The target is a 5'-nucleotidase C-terminal domain-containing protein from an Acidobacteriota bacterium, and the binder is a 91-residue minibinder.

Target sequence: MDARLIPVKDVQAELDVVKILQPFQEKVNAKIGEIIGEATDDLMYSRTGESALGDLVADAFREKGKTQIALQNIGGIRARIIKGSVTWGNAFEVLPFQNTLITLKLTGAQLKKTLEHGLVSSIGMVAISGIRVQFDTKNPAGKQVASLLLTDGTPVDDSKLYSITTNDFVLAGGDGFTEFAKGTDIRDTGILLRDVLVDYIKARRVLSPVLDERIIVK

Starting design: MRRPRVRLEIRESDDTLEAVISSRYLRLELRARFVPEGDFIVVAYELEIEDADGERSRREGEVHAGHDLEPAMRALRRELRRLARLLERLS

A model of the two together, with the target as the first chain:
Amino acid sequence: MDARLIPVKDVQAELDVVKILQPFQEKVNAKIGEIIGEATDDLMYSRTGESALGDLVADAFREKGKTQIALQNIGGIRARIIKGSVTWGNAFEVLPFQNTLITLKLTGAQLKKTLEHGLVSSIGMVAISGIRVQFDTKNPAGKQVASLLLTDGTPVDDSKLYSITTNDFVLAGGDGFTEFAKGTDIRDTGILLRDVLVDYIKARRVLSPVLDERIIVK
Amino acid sequence: MRRPRVRLEIRESDDTLEAVISSRYLRLELRARFVPEGDFIVVAYELEIEDADGERSRREGEVHAGHDLEPAMRALRRELRRLARLLERLS
Repeated sequence: MDARLIPVKDVQAELDVVKILQPFQEKVNAKIGEIIGEATDDLMYSRTGESALGDLVADAFREKGKTQIALQNIGGIRARIIKGSVTWGNAFEVLPFQNTLITLKLTGAQLKKTLEHGLVSSIGMVAISGIRVQFDTKNPAGKQVASLLLTDGTPVDDSKLYSITTNDFVLAGGDGFTEFAKGTDIRDTGILLRDVLVDYIKARRVLSPVLDERIIVK
Repeated sequence: MRRPRVRLEIRESDDTLEAVISSRYLRLELRARFVPEGDFIVVAYELEIEDADGERSRREGEVHAGHDLEPAMRALRRELRRLARLLERLS
């Protein structure tokens, strides 16, 4: 008798070893799978225009930061939200980095320059909240912001200061953004961007992807 | 972007396995000895865990791990790799 079946006891032994780490694996899986809301359709992000996910993220940041305006570099958004149950793990995939929420003030001129920078294709369109912008891509680089309004229709004044929520990555010059570091009243909240998004989704419970034309590209 | 990677380090000897998983969500240190006891291999283990809040805890115990050291050690490596992969989704 040379050929032996692998004994059942060897399979059982592997199962007992599994128990050593199983409680931690279960905790991690439960956290990843925690349902935090529901999406009625896919929320996409876009490097070239307005997107429902960009709008959602920027809205979440503006609400948490309690500022007039929020800006998020699109490169920090790493995955879409798919229709159906939205989990903590899904929010992690959207904002996987350990960046923190920052509040500061910029002049209207600095804000316009920031929005111009996002038109470079390698950077991608900045996600915004609290403003409406029209770009005219027929204009020379640096002069492509054709209209910039607060949500109430008031034009952004080049010399006035506006309160801005953003993140520590772009504050440090990430993605080539130069104006945030020149801002005033700079405050690092220490709150992770992902936690802001998770709390915002939990509070809304249902995500409906609706574009409100805050970004128009002509 | 400040994204720490999940790291899994395993050091093995003839009858021991030591491992460290380092991630944002938790840090886990495992020390395991594979001890013959009669007809079985017993895995005597210690876990030290630090969660995201910096709270530390310790857990220890023993499990029966069949009759052969190599399959038992292989199973533990597999479970460590599985936990590391799960944690990559959180980090």

The starting design lay against the target with a three-stranded face and one helix. From the strands, L28, V43, Y45, L47, I49 and V63 met the target's helical residues D16, I20, L21 and F24. The binder's helix ran alongside: A75 and L76 lay on the target's V17, L80 on L21, L83 on F24 and Q25, and L90 on V28, K31, I32 and W88. Charge pairs framed this greasy core, R78 with the target's E14 and R2 with its D168. One contact looked awkward: the binder's R24 sat near the target's R194, like charge facing like.

Everything reported here, structures and effects alike, was computed by modelling the complex and scoring its interface; nothing was measured.

## R to F at position 24

This edit replaced the loop arginine that sat close to the target's R194. Predicted binding was essentially unchanged, so the starting design remained the best design so far. F24 lay against the target's Q98 and L192. Removing the like-charge contact and adding a greasy one brought no clear gain, perhaps because this loop mattered little to the interface.

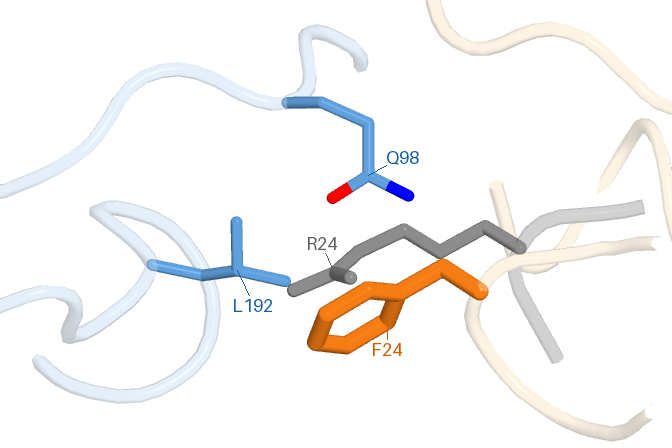
R to F at position 24, with the old side chain in gray, the new one in orange and the target's Q98 and L192 in blue. Throughout, dashed lines are the polar contacts of just the one model drawn; the text counts only contacts that most of the models share.

## I to V at position 49

I49, on strand 4, packed against the target's F24. The edit trimmed it to a slightly smaller greasy residue. The candidate performed on a par with the best design so far in silico, and was not carried forward. V49 still met F24, so the likely reason is that the hydrophobic contact survived the loss of bulk.

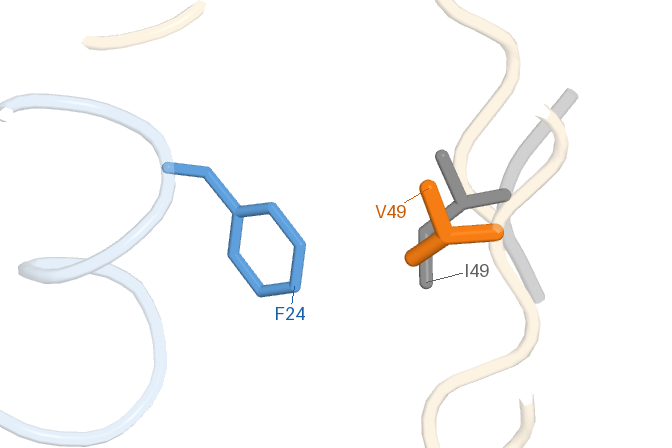
I to V at position 49, beside the target's F24.

## R to D at position 24

Position 24 came up again, this time with the arginine near the target's R194 exchanged for an acid. Predicted binding held level, and the starting design stayed in place. D24 formed a hydrogen bond with the target's Q98. Reversing the charge near R194 might have been expected to help, but like the phenylalanine it made no clear difference, which again suggests a tolerant loop.

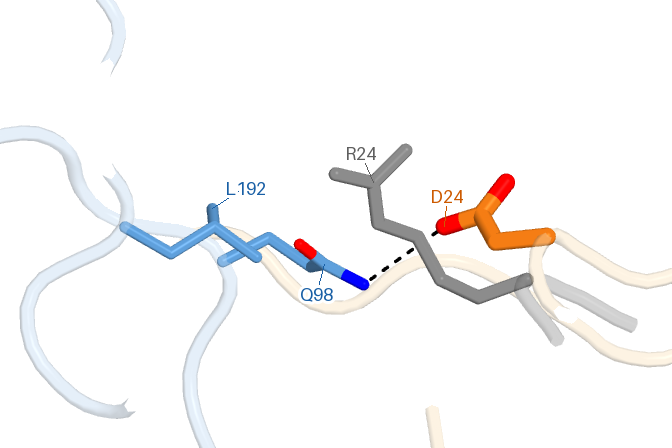
R to D at position 24, near the target's Q98 and L192.

## L to S at position 76

L76, on the binder's helix, packed against the target's V17. The edit put a small polar side chain there. The candidate underperformed the best design so far in silico and was dropped. The model could not place it on the target with confidence, so there are no new contacts to read. Losing a greasy side chain from a greasy patch is the probable cause.

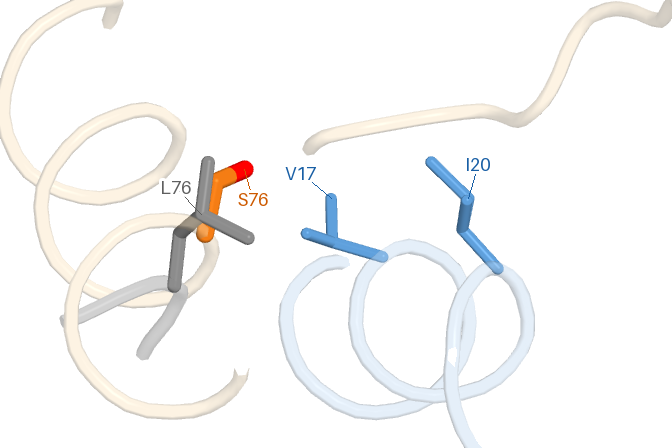
L to S at position 76, facing the target's V17 and I20.

## R to I at position 89

R89, near the end of the helix, lay along the target's I32. The edit swapped its long charged chain for a purely greasy one. Predicted binding was unchanged, and the starting design was kept. I89 touched I32, W88 and F92 on the target. These extra hydrophobic contacts did not translate into a better prediction, and the contacts alone do not say why.

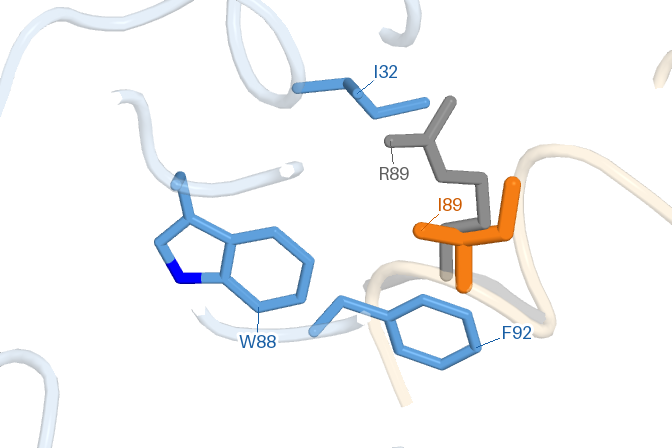
R to I at position 89, with the target's I32, W88 and F92; the old binder is laid onto the new pose.

## L to I at position 28

L28, on strand 3, packed against the target's L21 and F24. The edit kept the side chain greasy and similar in size but changed its branching. It was predicted to impair binding, and the starting design stood. Again the modelled placement was too uncertain to give contacts. Since both residues are hydrophobic, greasiness cannot be the explanation; side-chain shape may be.

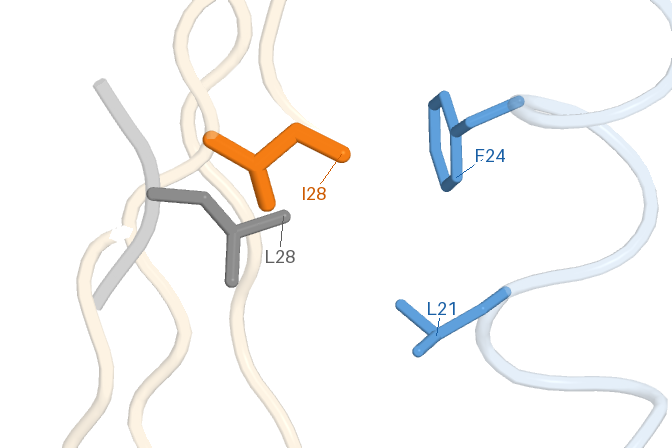
L to I at position 28, against the target's L21 and F24.

## R to Y at position 82

R82, on the helix, rested on the target's Q25. The edit traded its charge for an aromatic ring. The candidate neither outperformed nor underperformed the best design so far in silico, which was retained. Y82 still lay on Q25. Elsewhere, R24 and R59 gained contacts with the target's F92 and F24, while R89 lost I32 and L90 lost V28, a mixture that may have evened out.

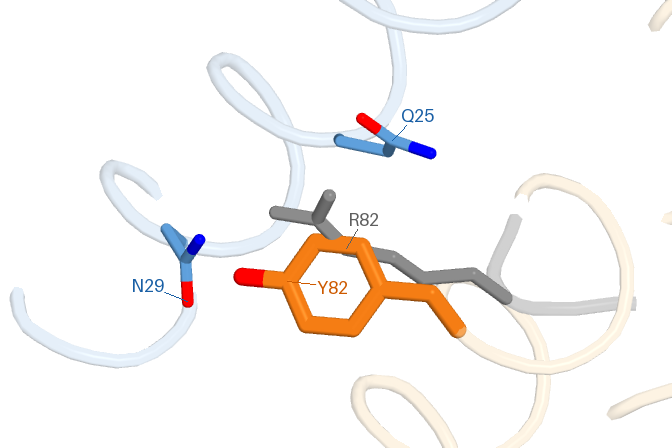
R to Y at position 82, with the target's Q25 and N29.

## R to D at position 3

R3, in the loop near the start of the chain, made no steady contact with the target. The edit reversed its charge. Predicted binding did not move appreciably, and the best design so far was unaltered. D3 made no steady contact either, so a neutral result is what its distance from the interface would suggest.

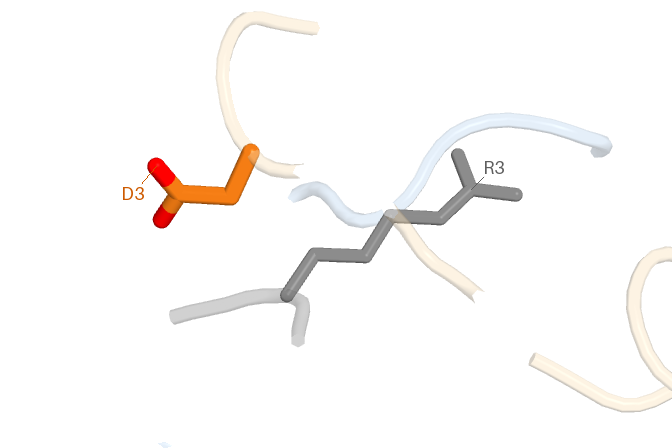
R to D at position 3, where no target residue is close enough to be drawn; the old binder is laid onto the new pose.

## R to P at position 2

R2 formed a salt bridge with the target's D168, and the edit removed the charge that made it. Even so, predicted binding was about the same, and the starting design was carried on. P2 had no steady contact with the target. The salt bridge probably contributed little, as can happen with charge pairs at an exposed edge.

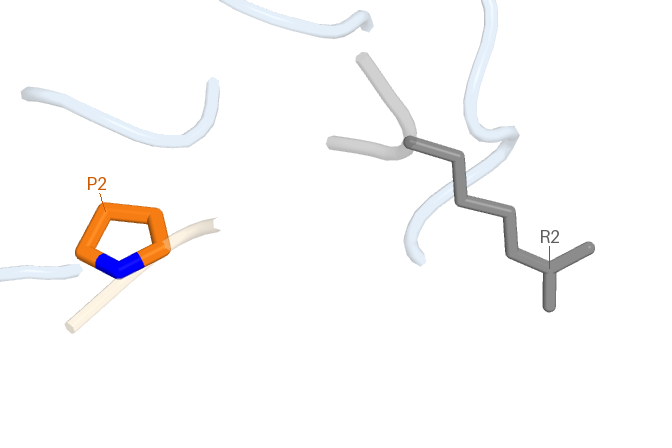
R to P at position 2, where no target residue is close enough to be drawn; the old binder is laid onto the new pose.

## S to N at position 91

S91, the last residue, only grazed the target's F92. The edit supplied a somewhat larger polar side chain. The candidate matched the best design so far in silico without displacing it. N91 made only slight contact with F92 and P96, probably too little to matter.

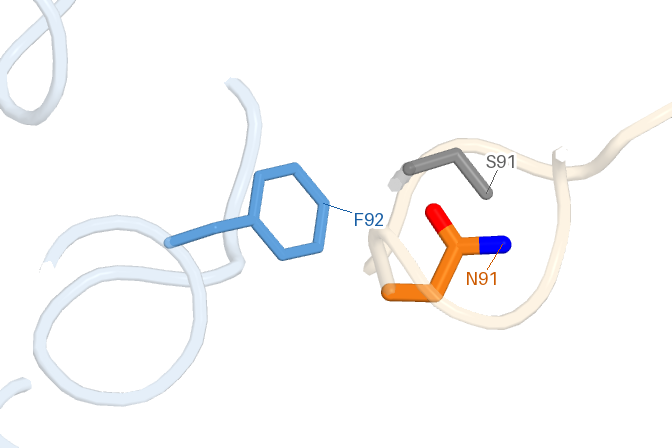
S to N at position 91, near the target's F92; the old binder is laid onto the new pose.

## R to Q at position 82

Back on the helix, R82 once more gave up its place on the target's Q25, now to a shorter, uncharged polar residue. Predicted binding stayed where it was, as did the best design so far. Q82 touched Q25 only lightly. With arginine, tyrosine and glutamine all ranking alike, this position seemed undemanding.

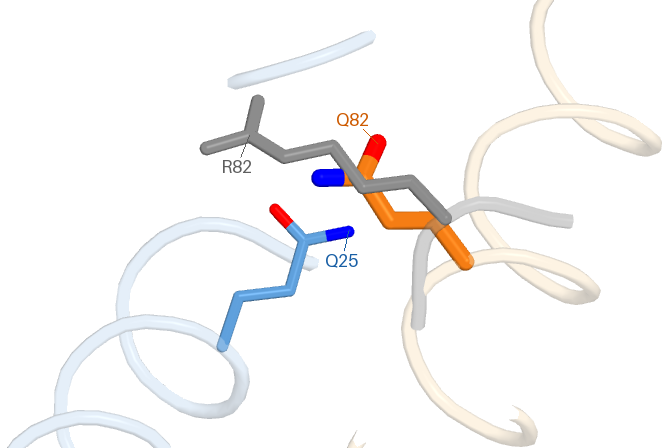
R to Q at position 82, beside the target's Q25.

## E to Y at position 88

E88, late in the helix, brushed the target's F92 without settling on it. The edit replaced the acid with a large aromatic side chain. The candidate outperformed the best design so far in silico and took its place. Y88 packed firmly against F92, and P4 joined it there; R2 also gained a backbone hydrogen bond to the target's N99. An aromatic ring probably suits F92 better than a charged acid does.

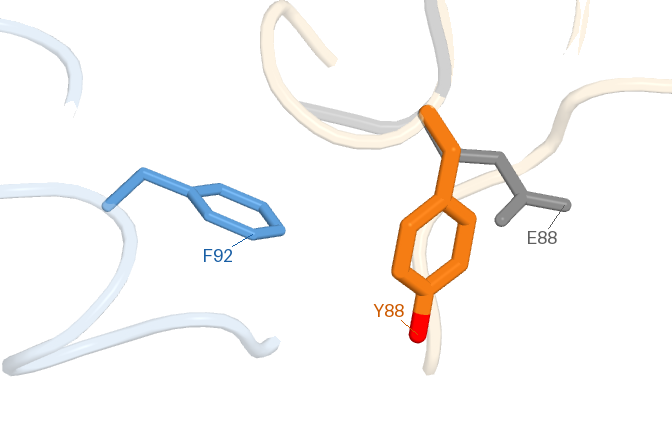
E to Y at position 88, with the target's F92; the old binder is laid onto the new pose.

## L to Y at position 83

This edit and those after it were made on the design carrying Y88. L83 packed against the target's F24 and Q25, and tyrosine took over that spot on the helix. Predicted binding improved again, and this candidate became the best design so far. Y83 reached L21, F24 and Q25, and hydrogen-bonded with Q25. Tyrosine can pair a greasy ring with a polar group, which fits this mixed patch. The binder also shifted, however: Y25 and L26 gained contacts while M1 lost its own, so the local chemistry may be only part of the reason.

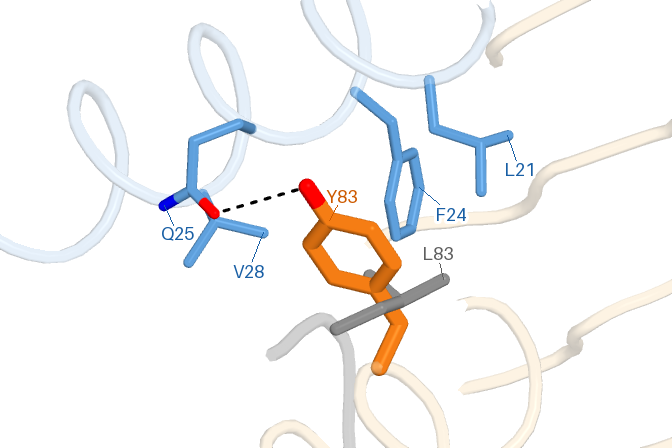
L to Y at position 83, with the target's L21, F24, Q25 and V28.

## D to F at position 51

D51, on strand 4, only lightly touched the target's K27. The edit put a bulky aromatic side chain in place of the acid. Predicted binding was greatly reduced, and the design with Y83 and Y88 was kept. F51 did pack on K27, V28 and K31, so the local contacts do not explain the drop. The binder had shifted, and R24 lost a salt bridge with the target's D195 while L26 lost its contact with F24; that disruption may have outweighed the gain.

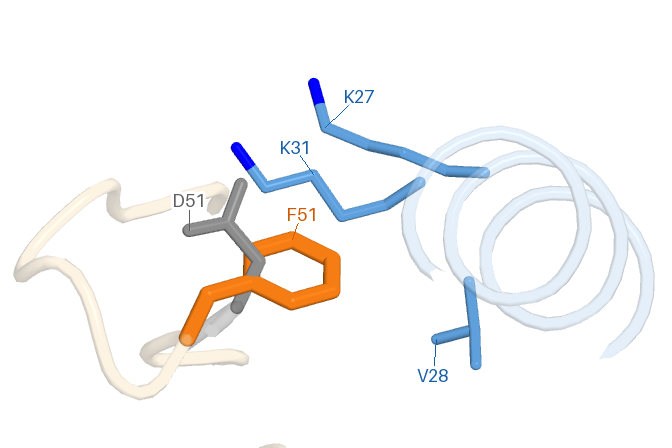
D to F at position 51, with the target's K27, V28 and K31; the old binder is laid onto the new pose.

## L to M at position 90

L90, near the helix end, packed on the target's I32, W88 and F92, and its backbone hydrogen-bonded to R194. The edit exchanged it for a longer, more flexible greasy residue. It was predicted to improve binding, and the candidate became the best design so far. M90 lay on K31 and W88 and kept the backbone hydrogen bond, while neighboring R89 gained F92. The contacts were rearranged rather than clearly increased, so the reason remains uncertain; methionine's flexibility may have eased the fit.

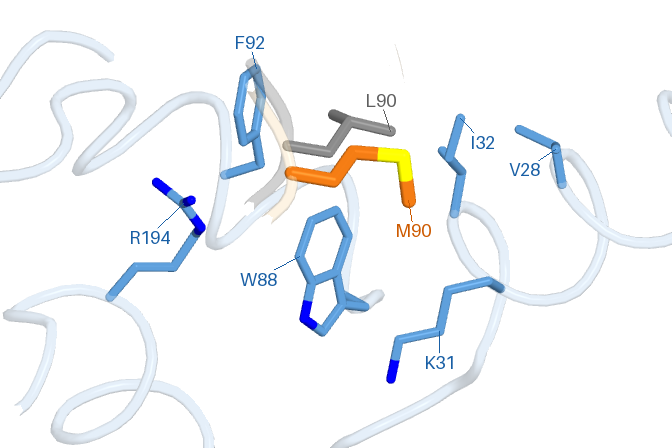
L to M at position 90, with the target's V28, K31, I32, W88, F92 and R194.

## R to T at position 59

R59, on strand 5, lay against the target's P23. The edit shortened it to a small, uncharged residue. Predicted binding was unaffected, and the design with Y83, Y88 and M90 was left standing. T59 barely reached P23, which suggests that the arginine's contact had added little.

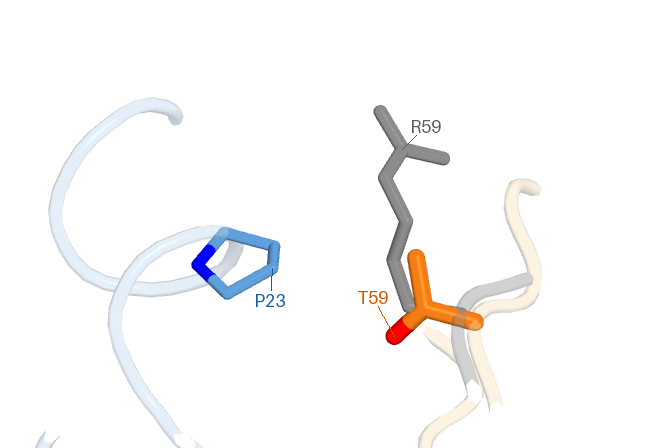
R to T at position 59, near the target's P23.

## The final design

The overall best was the design carrying L to Y at position 83, E to Y at position 88 and L to M at position 90. It was predicted to bind far better than the starting design, with a confidently modelled interface.

Final design: MRRPRVRLEIRESDDTLEAVISSRYLRLELRARFVPEGDFIVVAYELEIEDADGERSRREGEVHAGHDLEPAMRALRRELRRYARLLYRMS

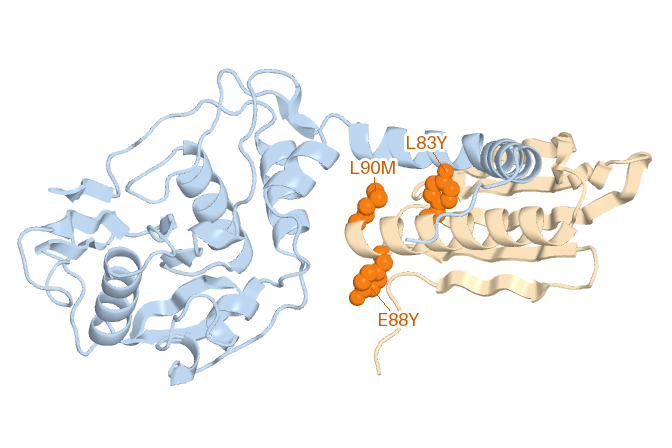
The whole final complex, with the target in pale blue, the binder in pale orange and the side chains that differ from the start as orange spheres.

## What this target wants from a binder

The predictions favor a greasy core set against the target's helical residues V17, I20, L21 and F24. Positions 28 and 76 carry part of it: leucine was preferred at both, over isoleucine at 28 and over polar serine at 76. Position 49 is more forgiving, accepting isoleucine or valine.

Along the binder's helix, tyrosine is favored at 83, where it meets L21, F24, Q25 and V28, and at 88. In the final model Y88 lies on Q98 rather than F92, so its benefit should not be tied to a single contact. Methionine is favored over leucine at 90, beside K31 and W88, though that was tested only with both tyrosines present.

Positions 2, 3, 59, 82, 89 and 91 tolerated the edits tried, which makes them reasonable places to adjust other properties. Position 24 was equally tolerant in the starting design, but in the final model R24 pairs with the target's D195, and changing it there was not tested. What to avoid is a polar residue at 76 and a bulky aromatic at 51, where new local contacts came with a large predicted loss. More contact at one position is no guarantee of a better interface overall.